# Side-chain replacements in a minibinder against a DUF333 protein

The target was a DUF333 domain-containing protein from a Bacteroidales bacterium.

Target sequence: MKKVLLSSIFSLFAISGYSQNRVIPNPASLYVKFMGYKSKVSVDEFGNQTRVCVFPDSTECDEWSFFRGTCGQAFSYCARKGCQIETETSESSQYAVCVCVDSLGNKVRTPLIDFMNQNGDSLIKDSEINRKR

Starting binder: ERRRRRRTRREFREFFYRLVDRALERYGLSEEDAEEFLESMFEEMETLKNPEEMRSDIYDWFQTFMDYLRRR

Co-folded model of the target and the binder:
Amino acid sequence: MKKVLLSSIFSLFAISGYSQNRVIPNPASLYVKFMGYKSKVSVDEFGNQTRVCVFPDSTECDEWSFFRGTCGQAFSYCARKGCQIETETSESSQYAVCVCVDSLGNKVRTPLIDFMNQNGDSLIKDSEINRKR
Amino acid sequence: ERRRRRRTRREFREFFYRLVDRALERYGLSEEDAEEFLESMFEEMETLKNPEEMRSDIYDWFQTFMDYLRRR
Repeated sequence: MKKVLLSSIFSLFAISGYSQNRVIPNPASLYVKFMGYKSKVSVDEFGNQTRVCVFPDSTECDEWSFFRGTCGQAFSYCARKGCQIETETSESSQYAVCVCVDSLGNKVRTPLIDFMNQNGDSLIKDSEINRKR
Repeated sequence: ERRRRRRTRREFREFFYRLVDRALERYGLSEEDAEEFLESMFEEMETLKNPEEMRSDIYDWFQTFMDYLRRR
């Protein structure tokens, strides 16, 4: 962690310190944890830190790239369900979509989180939102 | 480099304020709830990525949890 930038930004928001100390988990990190892959912090030559997902074949993805379906597609939740993963891009958002072939041969596109929910594998739960304490 | 990084920090502060305003208007949250969620999201993000990637990550994080909270 860079000791200057995040500390300064954190101090800026400390005035709202009457919060219940709740942590809203990073959904990309929750996804890596749900999938059972390893996670680590990677530091580049400029000191930038990012969390990366490490797959069983030792290849790596930035956690957000994995969650968005732009990296590690073969290791995705969609792939485990026999589907492909693609990325939808809108003006201000990117998100993963599972692309499955139904019994009629038609492609059915379902956003990753919705697809996980449909399969009983909810990524975002009350227990995850209230975990910090 | 230092000047560029300082402008980047200011842009992130402005981005977070826009998220708070959006939460108040769009998702029916109190200002304190939105600030608490944004503070938690920012605390969990341990990166100094390029500005576009950080803004995009925070935005997608915010949208993911607002969608969840509004469905409850």

All structures and effects on binding described here were predicted by computation, not observed in experiments.

## Step 1: T47G

T47G was superior to the starting design by the score and became the reference, the design on which further replacements were built. The binder's loop residue Thr47 only grazed target Gln49, as did glycine. Added loop flexibility may have helped, but the contacts did not explain the gain.

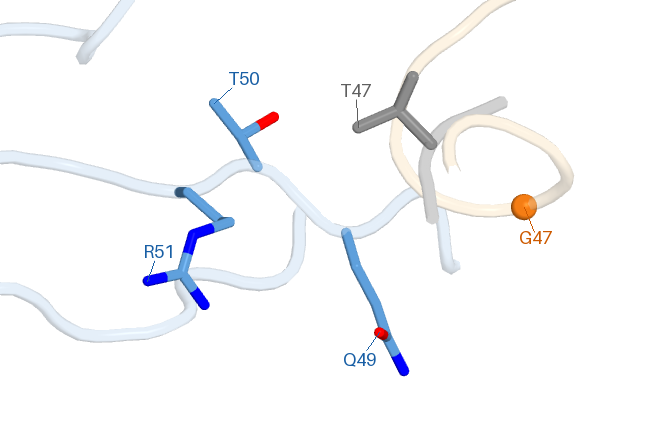
T47G beside target Gln49, Thr50 and Arg51, with the old side chain gray, the new residue orange and target residues blue. These views use one predicted model apiece and draw its polar contacts as dashes; some don't hold up in repeat predictions, and the text doesn't count them.

## Step 2: Y68W

Y68W scored as inferior and was dropped. In binder helix 3, Tyr68 had packed against target Ile124, Lys125 and Ile129 and hydrogen-bonded to the side chain and backbone of Asp126. Tryptophan kept the isoleucine contacts and bonded to the Ile124 backbone, but the pose shifted. Losing the hydroxyl and the Asp126 bonds probably mattered.

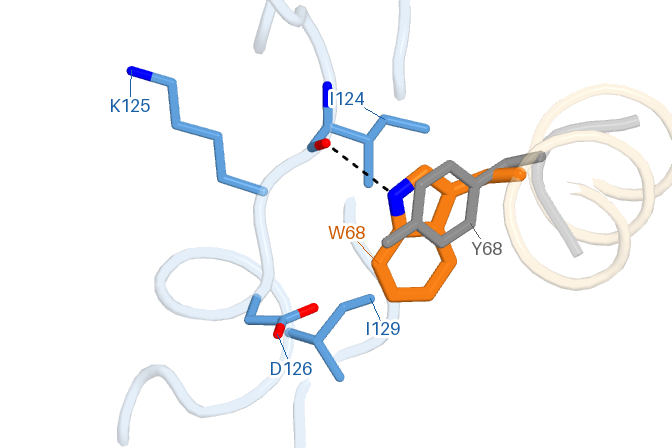
Y68W with target Ile124, Lys125, Asp126 and Ile129.

## Step 3: K49Y/Y68W

The score rated K49Y/Y68W far inferior, and the reference stood. The binder's Lys49 had formed a salt bridge with target Asp62, which neutral tyrosine could not replace. The variant could not be placed reliably, but its steeper fall than Y68W alone suggested an added cost from K49Y.

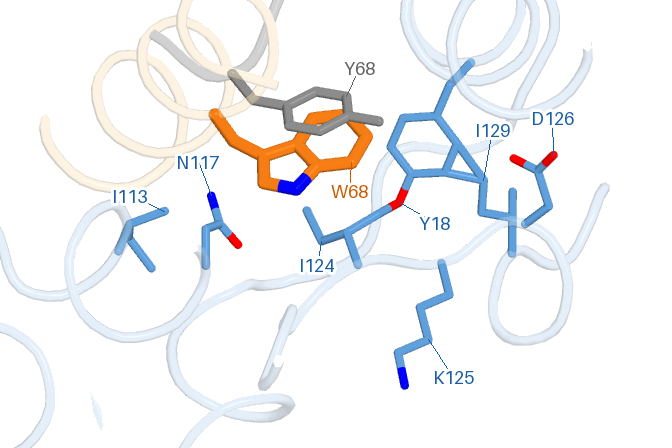
Y68W near target Ile113, Asn117, Ile124 and Asp126.

## Step 4: W61Y

W61Y proved far inferior by the score and was not kept. The binder's Trp61 had rested against target Ile24, Pro25, Asn26, Pro27 and Trp64, hydrogen-bonding to the backbone of Ile24 and Pro25. No dependable pose emerged, so the smaller ring apparently could not fill that role with its binder neighbors unchanged.

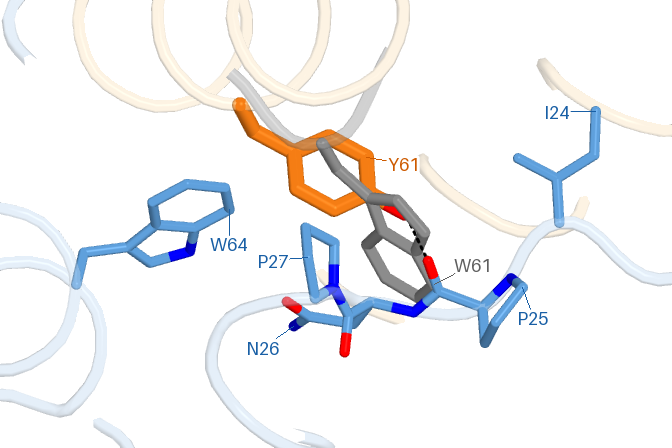
W61Y with target Ile24 through Pro27 and Trp64.

## Step 5: W61Y/F65I

W61Y/F65I was far superior by the score, and both replacements joined T47G in the reference. The binder's Tyr61 kept most of the tryptophan's packing and hydrogen-bonded to the target backbone at Asn26 as well as Ile24 and Pro25. Binder Phe65 had touched target Ile24 and Ile129, whereas Ile65 touched only Ile24.

Elsewhere, binder Phe37 picked up target Ile129, binder Asp33 gained a salt bridge to target Arg22, and binder Ser40 bonded to the target's Ile24 backbone. Given step 4, the tyrosine depended on F65I, perhaps because a smaller neighbor let this target loop settle against the helices. F65I was never tried alone, so the tyrosine's share of the gain remained unknown.

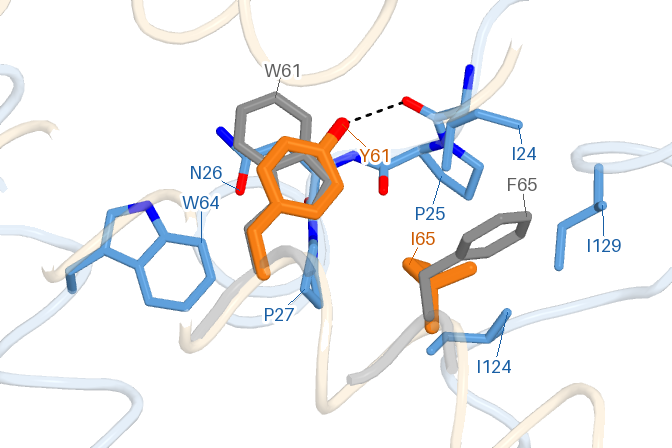
W61Y/F65I with target Ile24 through Pro27, Trp64 and Ile129.

## Step 6: Y68W

On the new reference, Y68W scored as far inferior and was discarded. The binder's Tyr68 had still been bonding to target Asp126 while packing against Ile124, Lys125 and Ile129. Tryptophan left the binding mode uncertain, again suggesting that this partly polar site suited a ring tipped with a hydroxyl.

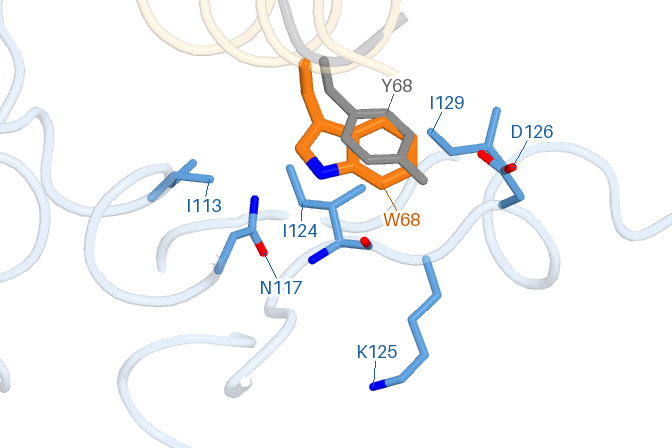
Y68W laid onto the reference pose, near target Ile124, Lys125, Asp126 and Ile129.

## Step 7: K49Y

K49Y alone was far inferior by the score, leaving the reference unchanged. The binder's Lys49 had paired with target Asp62, packed against Thr50 and shared a backbone hydrogen bond with Gln49, despite lying near the target's positive Arg68. Tyrosine merely brushed target Gln49. The binder moved, its Phe37 losing target Arg22 and Ile129 and its Glu44 losing the bond to target Asn26. The lysine therefore seemed to anchor the loop.

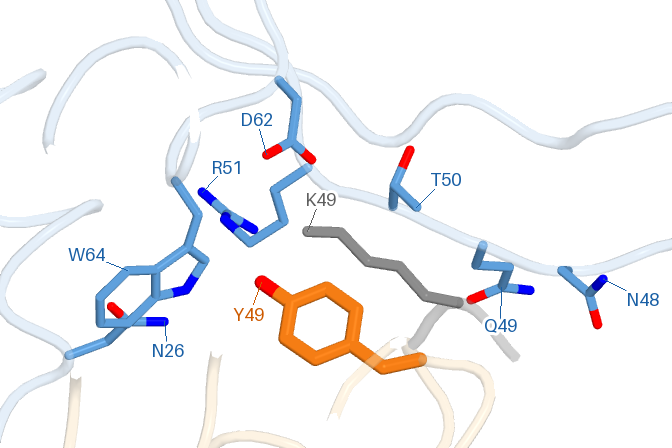
K49Y with target Gln49, Thr50, Arg51 and Asp62.

## Step 8: Q63D/Y68W

With Q63D/Y68W the score was far inferior, and neither replacement was kept. The binder's Gln63 had leaned on target Ser93, and aspartate was both shorter and charged. The modelled complex was too uncertain to interpret. Because Y68W alone had already caused a large drop, the effect of Q63D could not be separated.

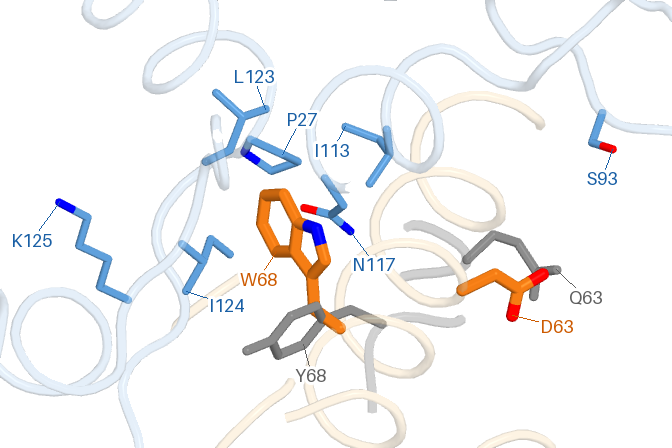
Q63D/Y68W with target Ser93, Ile124 and Lys125.

## Step 9: E36D/Q63D

E36D/Q63D came out far inferior by the score and was set aside. Glu36, in binder helix 2, had formed a salt bridge with target Arg22. Aspartate preserved the charge with less reach, while Q63D altered the side chain facing target Ser93. Without a trustworthy pose, either replacement could have been responsible.

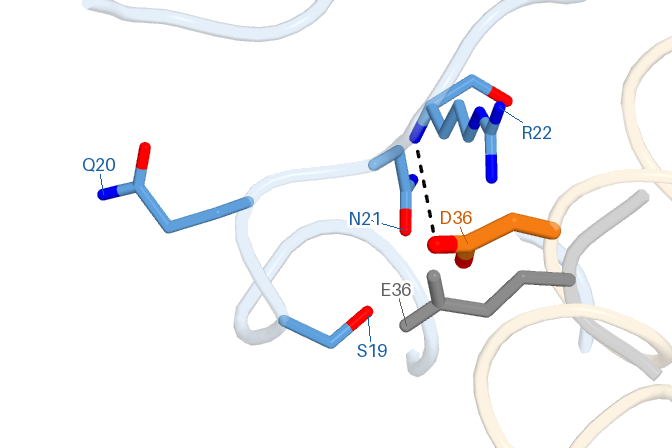
E36D with target Ser19 through Arg22.

## Step 10: S56K/Y59E

S56K/Y59E was about level with the reference by the score and was not adopted. Binder Ser56 had hardly reached target Arg68; lysine packed against it and hydrogen-bonded to target Gln94, but brought like charges together. At binder position 59, glutamate kept the packing on target Ser92 and Ser93, trading tyrosine's bond to the Glu91 backbone for one to Ser92.

Binder Phe37 also lost target Ile129, and binder Asp60 lost its bond to target Ser93. The gains and losses plausibly cancelled.

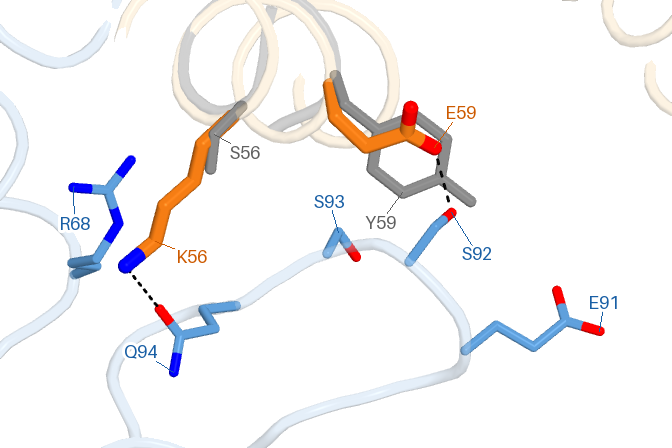
S56K/Y59E with target Arg68 and Glu91 through Gln94.

## Step 11: Y61F

By the score, Y61F was far inferior, so tyrosine stayed. The replacement removed only the hydroxyl of binder Tyr61, yet no convincing complex was predicted. This suggested that hydrogen bonding to the target backbone from Ile24 to Asn26 was central, and that aromatic packing alone was insufficient.

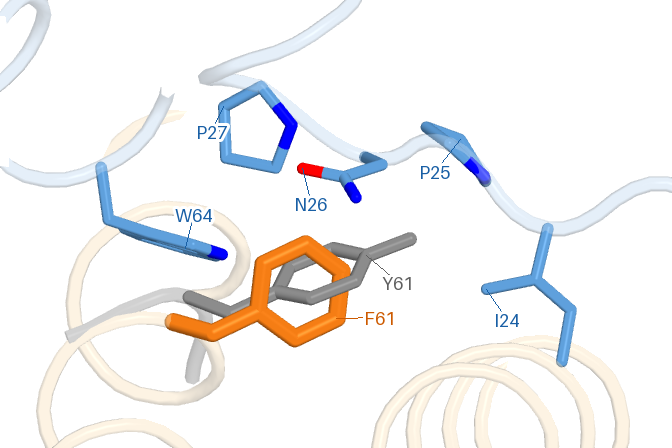
Y61F with target Ile24 through Pro27 and Trp64.

## Step 12: K49Y/Y68W

Applied to the current reference, K49Y/Y68W scored as far inferior and was rejected. Its placement was unresolved. The pair removed the binder side chains that engaged target Asp62 and Asp126, and each replacement had already been costly alone.

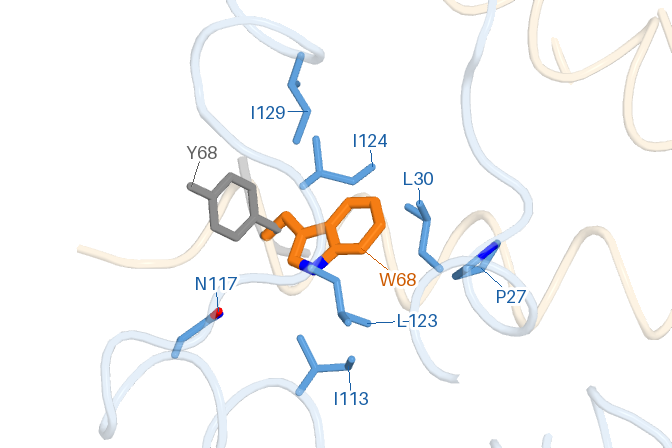
Y68W near target Pro27, Leu123, Ile124 and Ile129.

## Step 13: Q63Y

Q63Y gave a far inferior score, and glutamine was retained. The binder's Gln63 had simply packed against target Ser93, but the variant had no well-defined pose. A bulky ring may have fitted poorly, although that modest contact did not explain so large a loss.

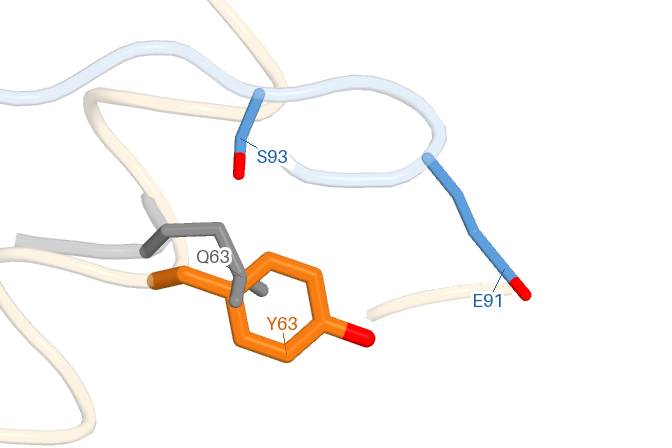
Q63Y with target Glu91 and Ser93.

## Step 14: F37Y/E46M

F37Y/E46M was far inferior by the score and went no further. Binder Phe37 had packed against target Arg22, Ile24 and Ile129, and binder Glu46 against target Ile9 and Phe10. An added hydroxyl might have been unwelcome among the isoleucines, but the pose was unreliable and neither replacement was isolated.

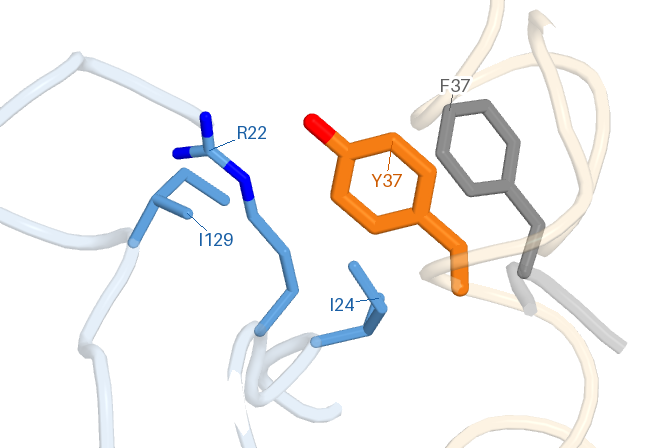
F37Y with target Arg22, Ile24 and Ile129.

## Step 15: T64E

The score marked T64E as far inferior, and the reference held. The binder's Thr64 had sat against target Pro27 and Phe67. Glutamate yielded no credible placement, possibly because a longer, charged side chain was a poor match for that nonpolar patch.

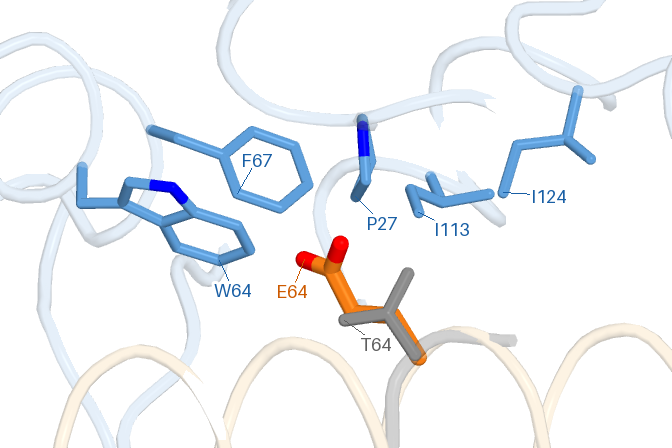
T64E laid onto the reference pose, near target Pro27, Trp64 and Phe67.

## Step 16: D60Y

D60Y was not carried forward, being far inferior by the score. The binder's Asp60 had formed a salt bridge with target Arg68, hydrogen-bonded to Ser93 and the Gln94 backbone, and packed against Trp64. A large neutral ring probably could not reproduce that compact polar network, and the prediction settled on no clear arrangement.

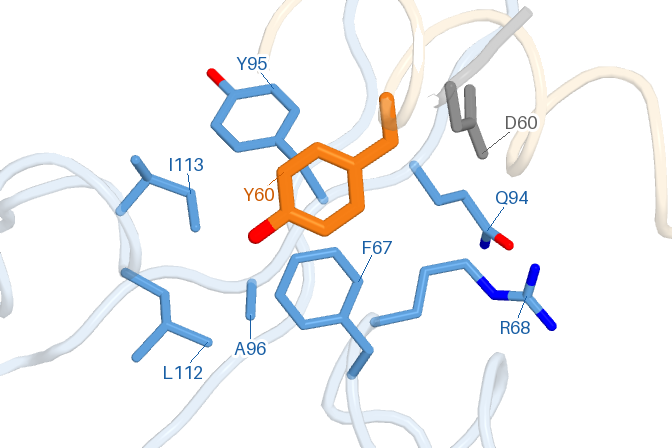
D60Y with target Phe67, Arg68, Gln94 and Tyr95.

## Step 17: T64F

T64F scored as far inferior, so threonine remained. Phenylalanine offered a nonpolar partner for target Pro27 and Phe67, yet the binder could not be positioned with confidence. Together with T64E, this pointed to limited room at binder position 64, whatever the polarity.

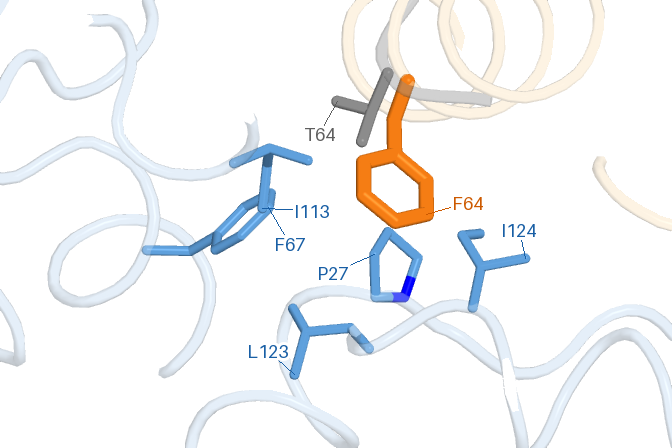
T64F with target Pro27, Phe67 and Ile124.

## Step 18: D60N/L69Y

D60N/L69Y was far inferior by the score and left the reference in place. Binder Asn60 kept the bond to the target's Gln94 backbone and packed against Phe67 and Tyr95, but lacked the Arg68 salt bridge and Ser93 bond. Binder Leu69 had packed against target Ile129, whereas tyrosine hydrogen-bonded to target Arg22.

In the altered pose, binder Glu53 took over target Arg68, but salt bridges from binder Arg26 and Glu44 to target Glu91 and Arg51, respectively, disappeared. A need for charge at binder position 60 would fit step 16, though L69Y may also have contributed.

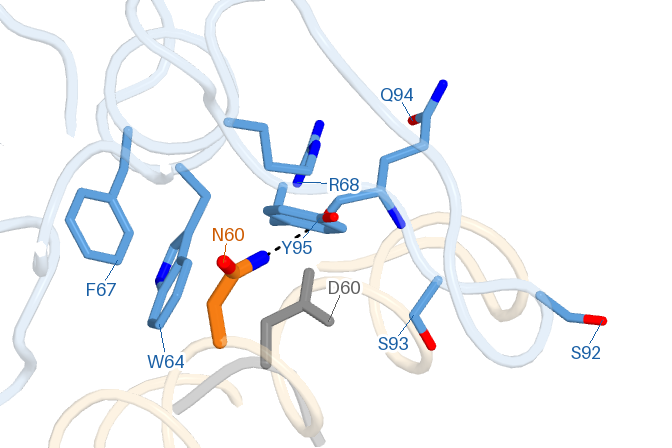
D60N with target Phe67, Arg68, Ser93, Gln94 and Tyr95.

## Step 19: F42M/L48M

F42M/L48M received a far inferior score and was dropped. Binder Leu48 had packed against target Gln49, while binder Phe42 had no consistent target contact. The variant's pose was doubtful, and the contacts explained little; disturbed packing within the binder was one possibility.

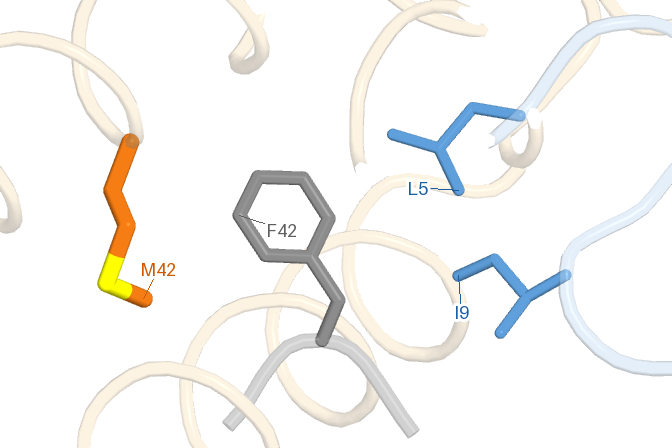
F42M laid onto the reference pose, near target Leu5 and Ile9.

## The final design: T47G/W61Y/F65I

The best design overall was T47G/W61Y/F65I from step 5. It was far superior to the start by the score, and its interface was confidently predicted.

Final binder: ERRRRRRTRREFREFFYRLVDRALERYGLSEEDAEEFLESMFEEMEGLKNPEEMRSDIYDYFQTIMDYLRRR

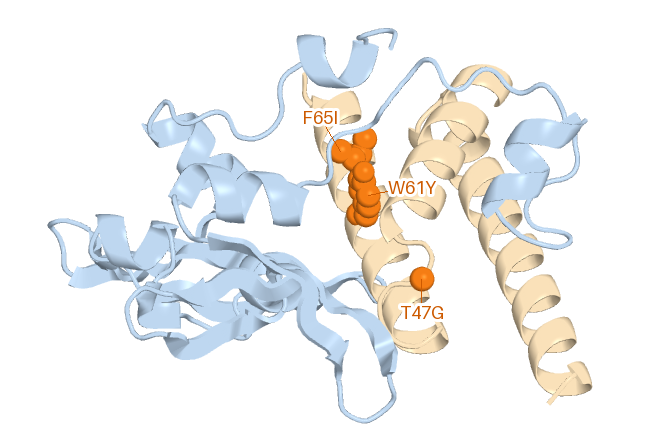
The final complex, with the target pale blue, the binder pale orange and the side chains changed by T47G/W61Y/F65I as orange spheres.

## What the predictions favored for this target

Binder helix 3 carried much of the modelled interface. The predictions favored a hydrogen-bonding aromatic at position 61, facing the target backbone from Ile24 to Asn26, and the best combination tried was Tyr61 with Ile65. Along the same helix, they favored Asp60 opposite target Arg68, a small Thr64 against target Pro27 and Phe67, and Tyr68 linking target Asp126 with the nearby isoleucines.

In the binder loop, they favored Gly47 and a positive Lys49 facing target Asp62. Binder helix 2 added Phe37 against target Ile24 and acidic partners for target Arg22 and Arg51, though none of these was tested singly.

Binder positions 56 and 59 tolerated a joint change without benefit. The predictions argued against phenylalanine at 61, tyrosine there while Phe65 remained, tryptophan at 68, large side chains at 64, and tyrosine at 49, 60 or 63.